# Side-chain swaps in a minibinder against a glycerophosphodiester phosphodiesterase

The target is a glycerophosphodiester phosphodiesterase from Spirochaetales, possibly a single domain of the enzyme. The site is a largely helical surface bordered by loops, and the binder is a 68-residue miniprotein. All structures and outcomes here are predictions from a structural model, plausible but untested by experiment.

Target sequence: MKIIAHRGFSGVYPENTMLAFRKAIEIGADGIELDVHLSKDGQVMIIHDEALKRTTGLDGVVSDYTRAELEKISAGKTKNDEFGFTPIPSLEEYLAFMAEHKDKFTNIELKTAPVYYPEIEEKTLELVRKFDLEKNIIYSSFNWLSIERIQRLGTISETGLLFSGMKLYNQAHIIKALGINYFHPDFNDLTDEIVKSYLDNKVGLNVWTVNEIEDMKVCLSWNIDGLITNFPDRAISIAR

Starting binder sequence: MELDPKSKAYQLFNKNFMSFLQELEEKNVDLKDEEAVAKVIKSVLKDEADEEDIEEVVEAFLDILKRK

On the target, W144, L145, F163, I174 and L178 offer nonpolar surface, N143 and Q171 offer amides, and E148, R149 and R152 form a charged patch. The binder meets them mainly with helices 1 and 3. Below, residues numbered above 100 are the target's, and the rest are the binder's. Each trial is compared with the parent sequence, the best design up to that point.

## 1. Positions 21, 24 and 65

The swaps are L to Q at position 21, L to T at position 24 and L to M at position 65. Predicted affinity falls sharply. In helix 1, Q21 still lies against Q171 and I174, while T24 grazes H173 instead of I174. In helix 3, M65 gains contact with A177 and L178. Placing polar groups near the nonpolar I174 may be the cost, although the three effects cannot be separated.

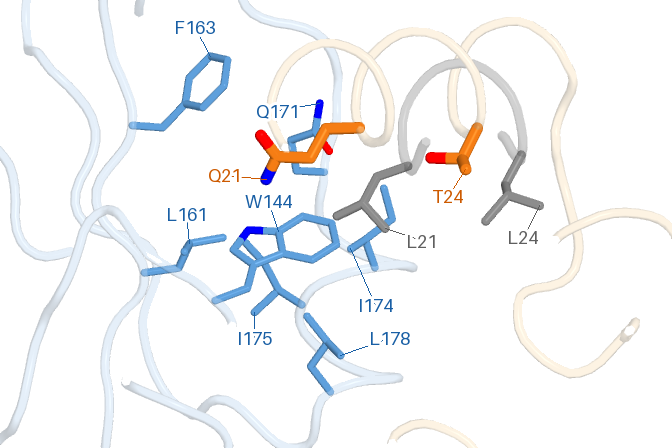
The swaps L to Q at position 21 and L to T at position 24 near target W144, Q171 and I174, with old side chains gray, new ones orange and target residues blue. Each close-up shows one of several predicted models, with close polar atoms joined by dashes; the text goes by what most predictions agree on, which may be fewer bonds.

## 2. Positions 14, 22 and 25

Helix 1 takes N to Q at position 14, Q to N at position 22 and E to V at position 25. This design outperforms the parent sequence in silico. The longer Q14 reaches A113 as well as N143. N22 stays against Y169 and adds a hydrogen bond to the K167 backbone. V25 gives up a hydrogen bond to H173 but touches Y169 and Q171 alongside N170, and L24 settles onto I174. A closer fit along the helix may explain the gain, and all three swaps are carried forward.

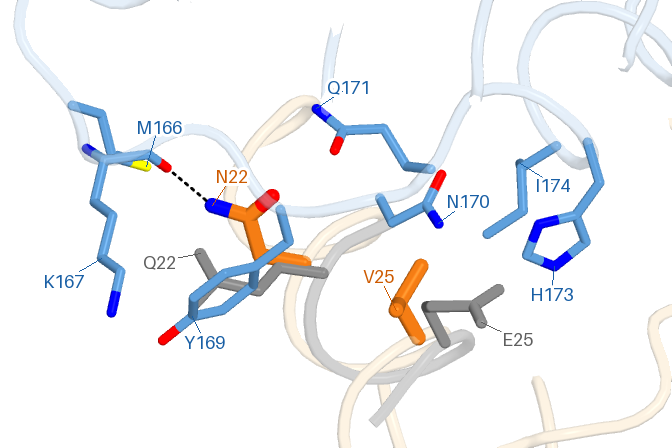
E to V at position 25 and Q to N at position 22, with target K167, Y169, N170 and Q171.

## 3. Positions 14, 18 and 67

With Q to H at position 14, M to L at position 18 and R to Y at position 67, the predicted effect is negative. H14 adds a hydrogen bond to N143, and L18 adds contact with M166. In helix 3, however, Y67 leaves the interface, forfeiting arginine's salt bridge to E148. That loss might outweigh the additions, which include a salt bridge from D63 to R152.

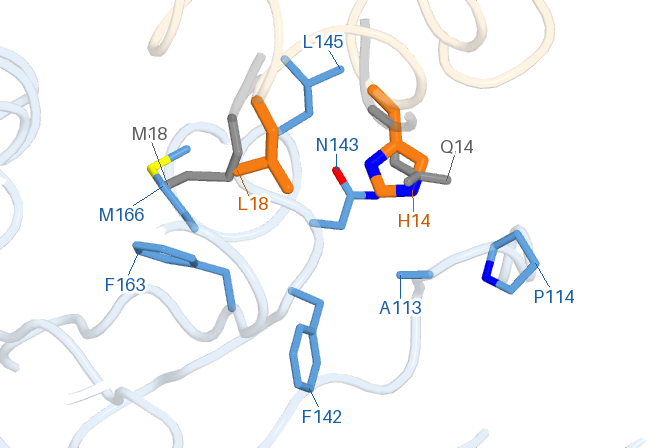
Q to H at position 14 and M to L at position 18, with target A113, N143, F163 and M166.

## 4. Positions 10, 13 and 18

Combining Y to L at position 10, F to I at position 13 and M to Y at position 18 is expected to give a weaker binder. L10 cannot keep tyrosine's hydrogen bond to N143, and I13 retains W144 but loses L145. Y18 spreads over L161, F163 and M166 and bonds to the L162 backbone, which perhaps fails to repay the removal of two aromatic rings from helix 1.

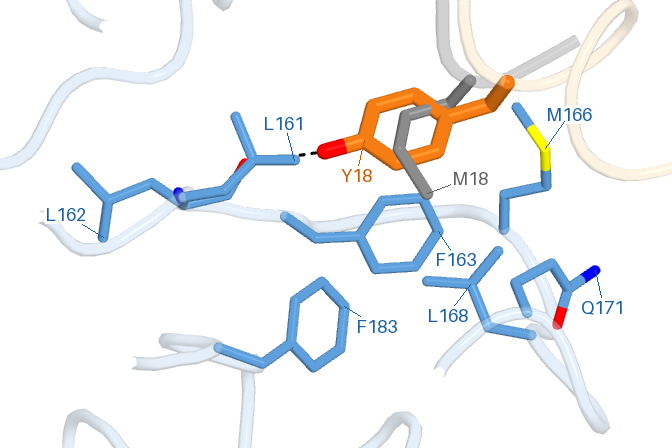
M to Y at position 18, with target L161, L162, F163 and M166.

## 5. Position 10

A lone swap, Y to I at position 10, makes predicted affinity fall steeply. Isoleucine still touches L145 but has no group to bond with N143, and a new salt bridge from K68 to E148 does not compensate. Nonpolar contact alone seems insufficient here.

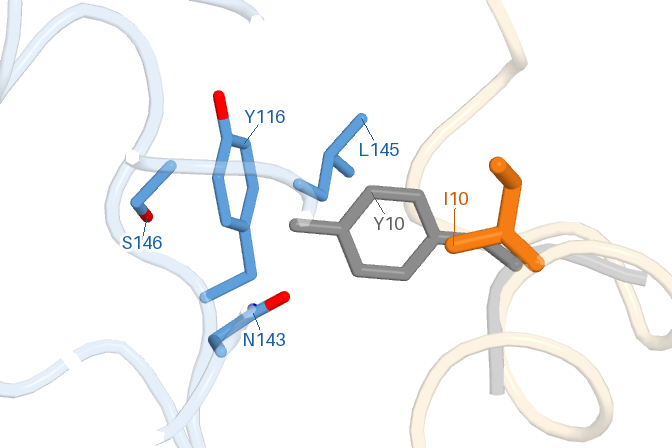
Y to I at position 10, with target Y116, N143 and L145.

## 6. Positions 2, 21 and 31

This trial makes E to D at position 2, L to Y at position 21 and L to G at position 31. It underperforms badly in silico. D2 pairs with both R149 and R152, while Y21 trades Q171 for L178. G31, in a loop, has no side chain to cover I174, and L24 loses that contact too. Uncovering I174 is a plausible cause.

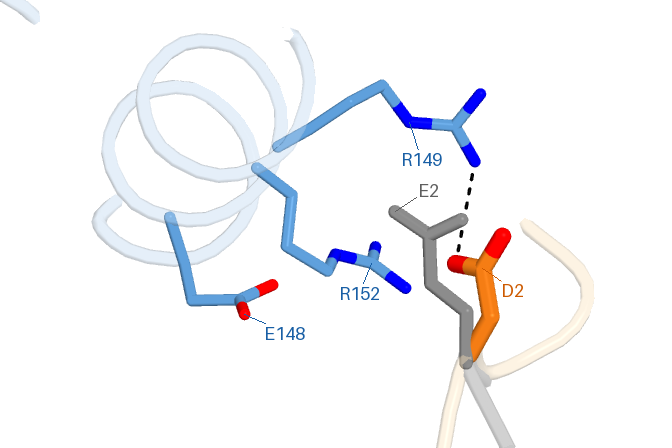
E to D at position 2, with target E148, R149 and R152.

## 7. Positions 2, 10 and 67

For E to V at position 2, Y to K at position 10 and R to I at position 67, the predicted effect is strongly negative. V2 loses the salt bridge to R149, I67 loses the one to E148, and K10 keeps L145 without bonding to N143. Given trial 5, removing the tyrosine could account for much of the drop.

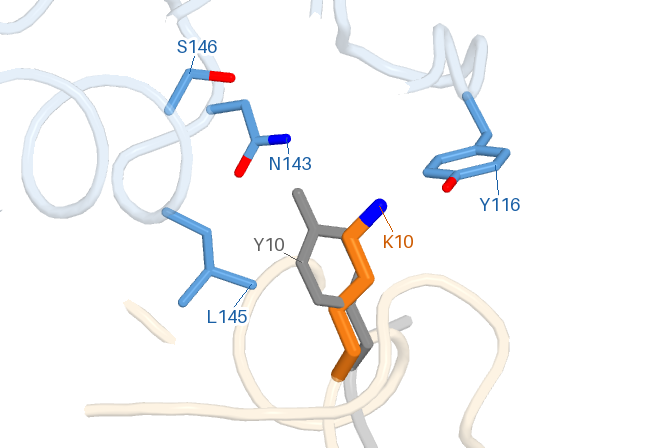
Y to K at position 10, with target Y116, N143 and L145.

## 8. Position 56

Swapping E to K at position 56 leaves predicted affinity essentially unchanged. This helix 3 residue makes no lasting contact with the target in either form, which probably explains why its charge can be reversed.

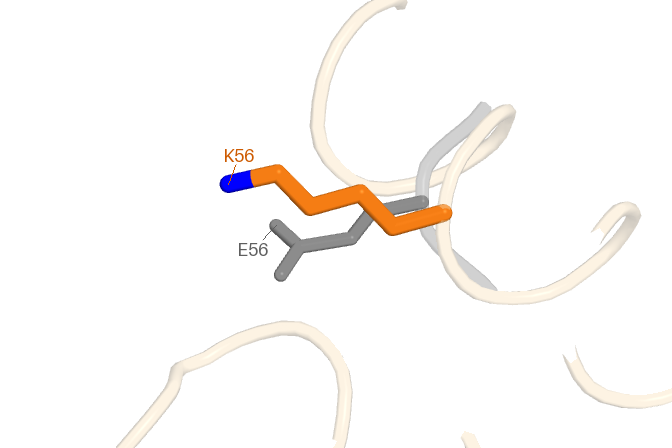
E to K at position 56, with no target residue near enough to draw.

## 9. Position 64

With I to V at position 64, the design roughly matches the parent sequence in silico. Valine is one carbon smaller yet keeps the helix 3 contacts with W144 and E148, while neighbouring D63 gains a salt bridge to R152. The extra carbon appears dispensable.

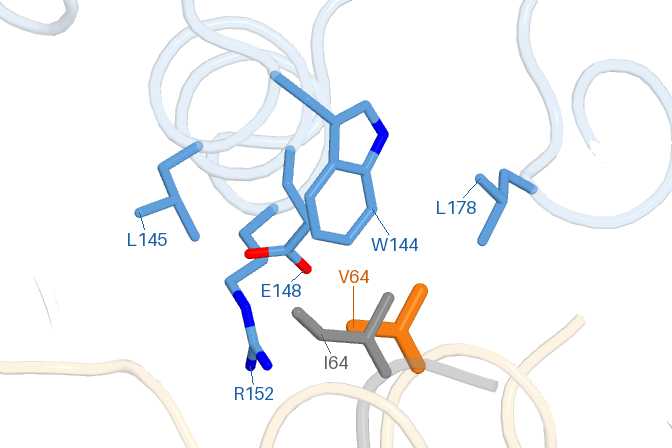
I to V at position 64, with target W144, E148 and R152.

## 10. Position 24

The swap L to V at position 24 has a neutral predicted effect. Valine still reaches I174, suggesting that a smaller nonpolar group suffices. Elsewhere, L31 loses I174 and F61 meets W144.

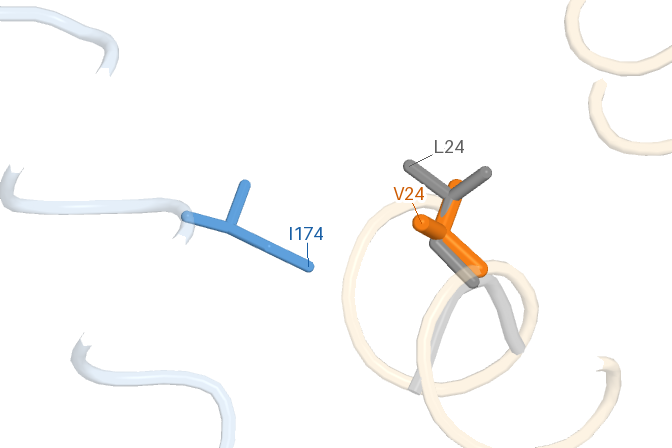
L to V at position 24, with target I174.

## 11. Position 25

After V to S at position 25, predicted affinity holds steady. Serine keeps Q171 and replaces packing against Y169 and N170 with a hydrogen bond to the N170 backbone, while L24 slips off I174. The polar gain may balance the lost packing.

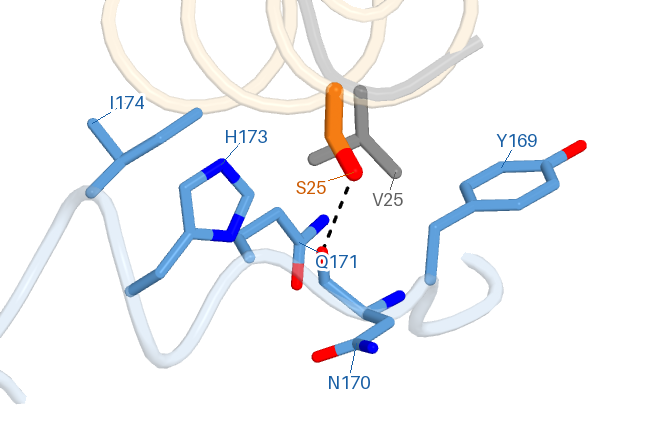
V to S at position 25, with target Y169, N170 and Q171.

## 12. Position 2

On its own, E to D at position 2 is expected to bind about as well as the parent sequence. The acidic loop residue simply moves its salt bridge from R149 to R152. This points to positions 21 and 31 as the likelier source of the drop in trial 6.

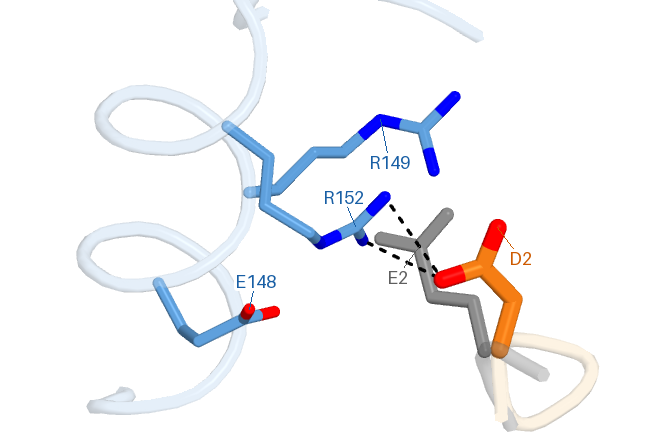
E to D at position 2, beside target E148, R149 and R152.

## 13. Positions 22, 25 and 31

Together, N to L at position 22, V to T at position 25 and L to P at position 31 make little difference in silico. L22 exchanges the K167 hydrogen bond and Y169 contact for packing against M166 and L168. T25 keeps only Q171, and P31 covers both I174 and A177. New nonpolar contacts may offset the losses, and the parent sequence remains that of trial 2.

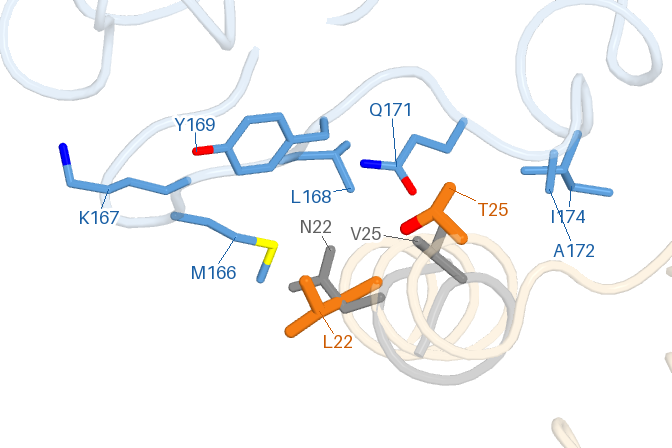
V to T at position 25 and N to L at position 22, with target M166, L168, Y169 and Q171.

## 14. Position 17

With F to Q at position 17, predicted affinity rises. Phenylalanine in this helix 1 position rests against W144, L161 and L178. Glutamine keeps the W144 contact and forms hydrogen bonds to the backbone of F142 and W144. Its amide probably satisfies main-chain groups that a phenyl ring cannot, even though the surrounding side chains are largely nonpolar. L21 also shifts from Q171 to W144, F61 joins it there, and D63 pairs with R152. The swap enters the parent sequence.

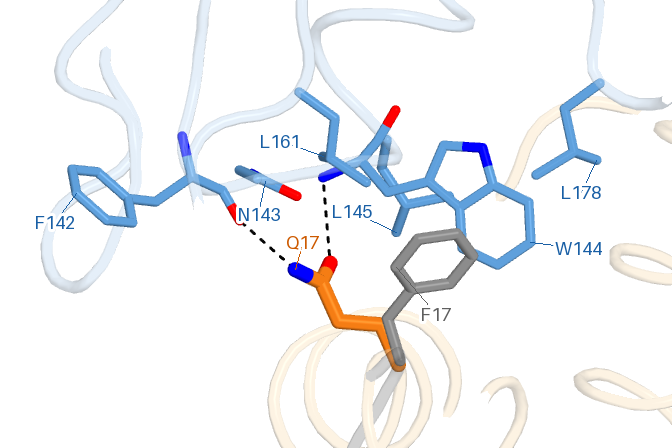
F to Q at position 17, with target F142, W144, L161 and L178.

## 15. Positions 1, 2 and 31

Three loop swaps, M to L at position 1, E to R at position 2 and L to F at position 31, yield what is expected to be a much weaker binder. L1 gains L145, and F31 spans H173, I174 and A177, but L24 loses I174. R2 forfeits the R149 salt bridge and brings positive charge near the target's arginines. Repulsion there, or crowding around I174, may be responsible.

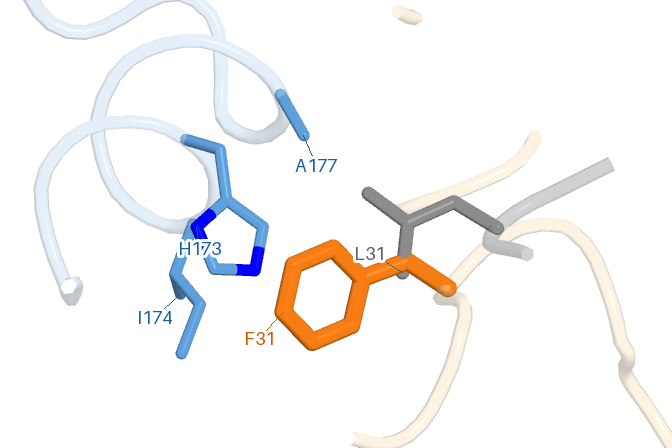
L to F at position 31, with target H173, I174 and A177.

## 16. Positions 24, 25 and 67

Here the swaps are L to K at position 24, V to I at position 25 and R to E at position 67. The design underperforms by a wide margin in silico. K24 only brushes I174, while I25 loses N170 and gains Y169 and I174. E67 pairs with R152 but sits near the like-charged E148. As in trial 1, a polar residue at position 24 is a suspect, though neither trial isolates it.

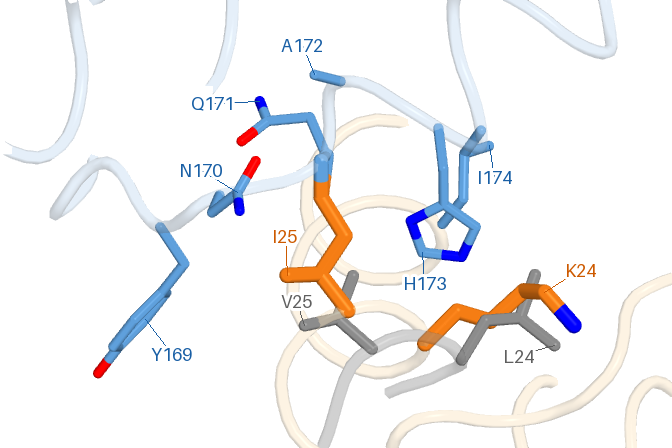
V to I at position 25 and L to K at position 24, with target Y169, Q171 and I174.

## 17. Position 67

Changing R to Q at position 67 has no appreciable predicted effect. Glutamine replaces a like-charge approach to R152 with a hydrogen bond. That looks favorable, and the contacts do not explain why no gain follows.

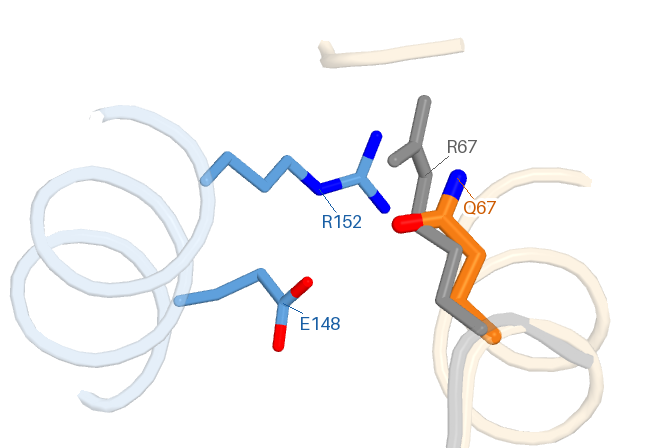
R to Q at position 67, with target E148 and R152.

## 18. Position 10

With Y to F at position 10, predicted affinity falls. The ring keeps L145 and gains Y116, but the hydrogen bond to N143 disappears. Since only the hydroxyl is removed, that bond probably contributes in its own right.

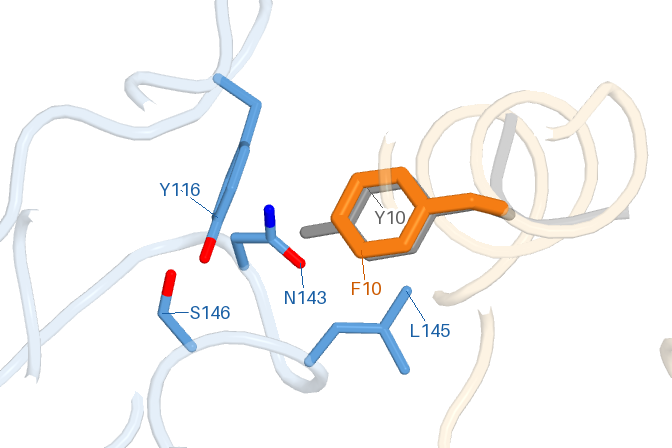
Y to F at position 10, with target Y116, N143 and L145.

## The resulting design and what the target favors

The best design comes from trial 14 and far outperforms the start in silico. It carries N to Q at position 14, F to Q at position 17, Q to N at position 22 and E to V at position 25.

Final binder sequence: MELDPKSKAYQLFQKNQMSFLNELVEKNVDLKDEEAVAKVIKSVLKDEADEEDIEEVVEAFLDILKRK

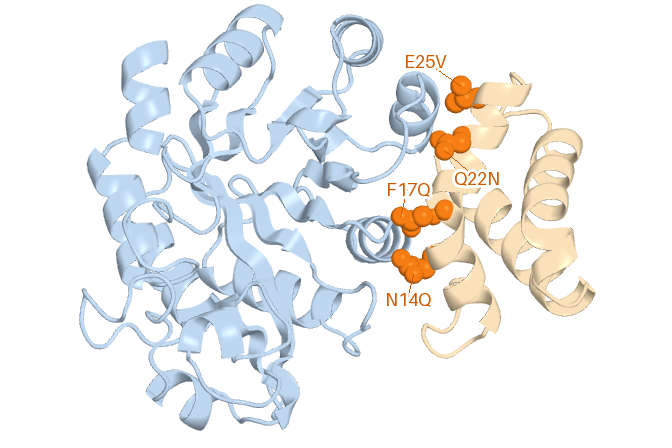
The whole final complex, with the target pale blue, the binder pale orange and side chains that differ from the start as orange spheres.

The predictions favor an interface carried by helix 1, with hydrogen bonds set among nonpolar contacts. The clearest preferences are tyrosine at position 10, bonding to target N143, and glutamine at position 17, bonding to the backbone of target F142 and W144. Binder Q14, N22 and V25 are supported only as a group, and position 25 accepts serine too.

Less certainly, the predictions favor keeping binder F13 against W144 and L145, and modest nonpolar side chains at positions 21, 24 and 31 around I174. Position 2 suits either acidic residue, facing the target's arginines, while positions 56, 64 and 67 allow some variation. The changes to avoid are replacing Y10 and, on the evidence of combined swaps, removing the acid at position 2 or putting polar residues, bulky rings or glycine in place of the leucines around I174.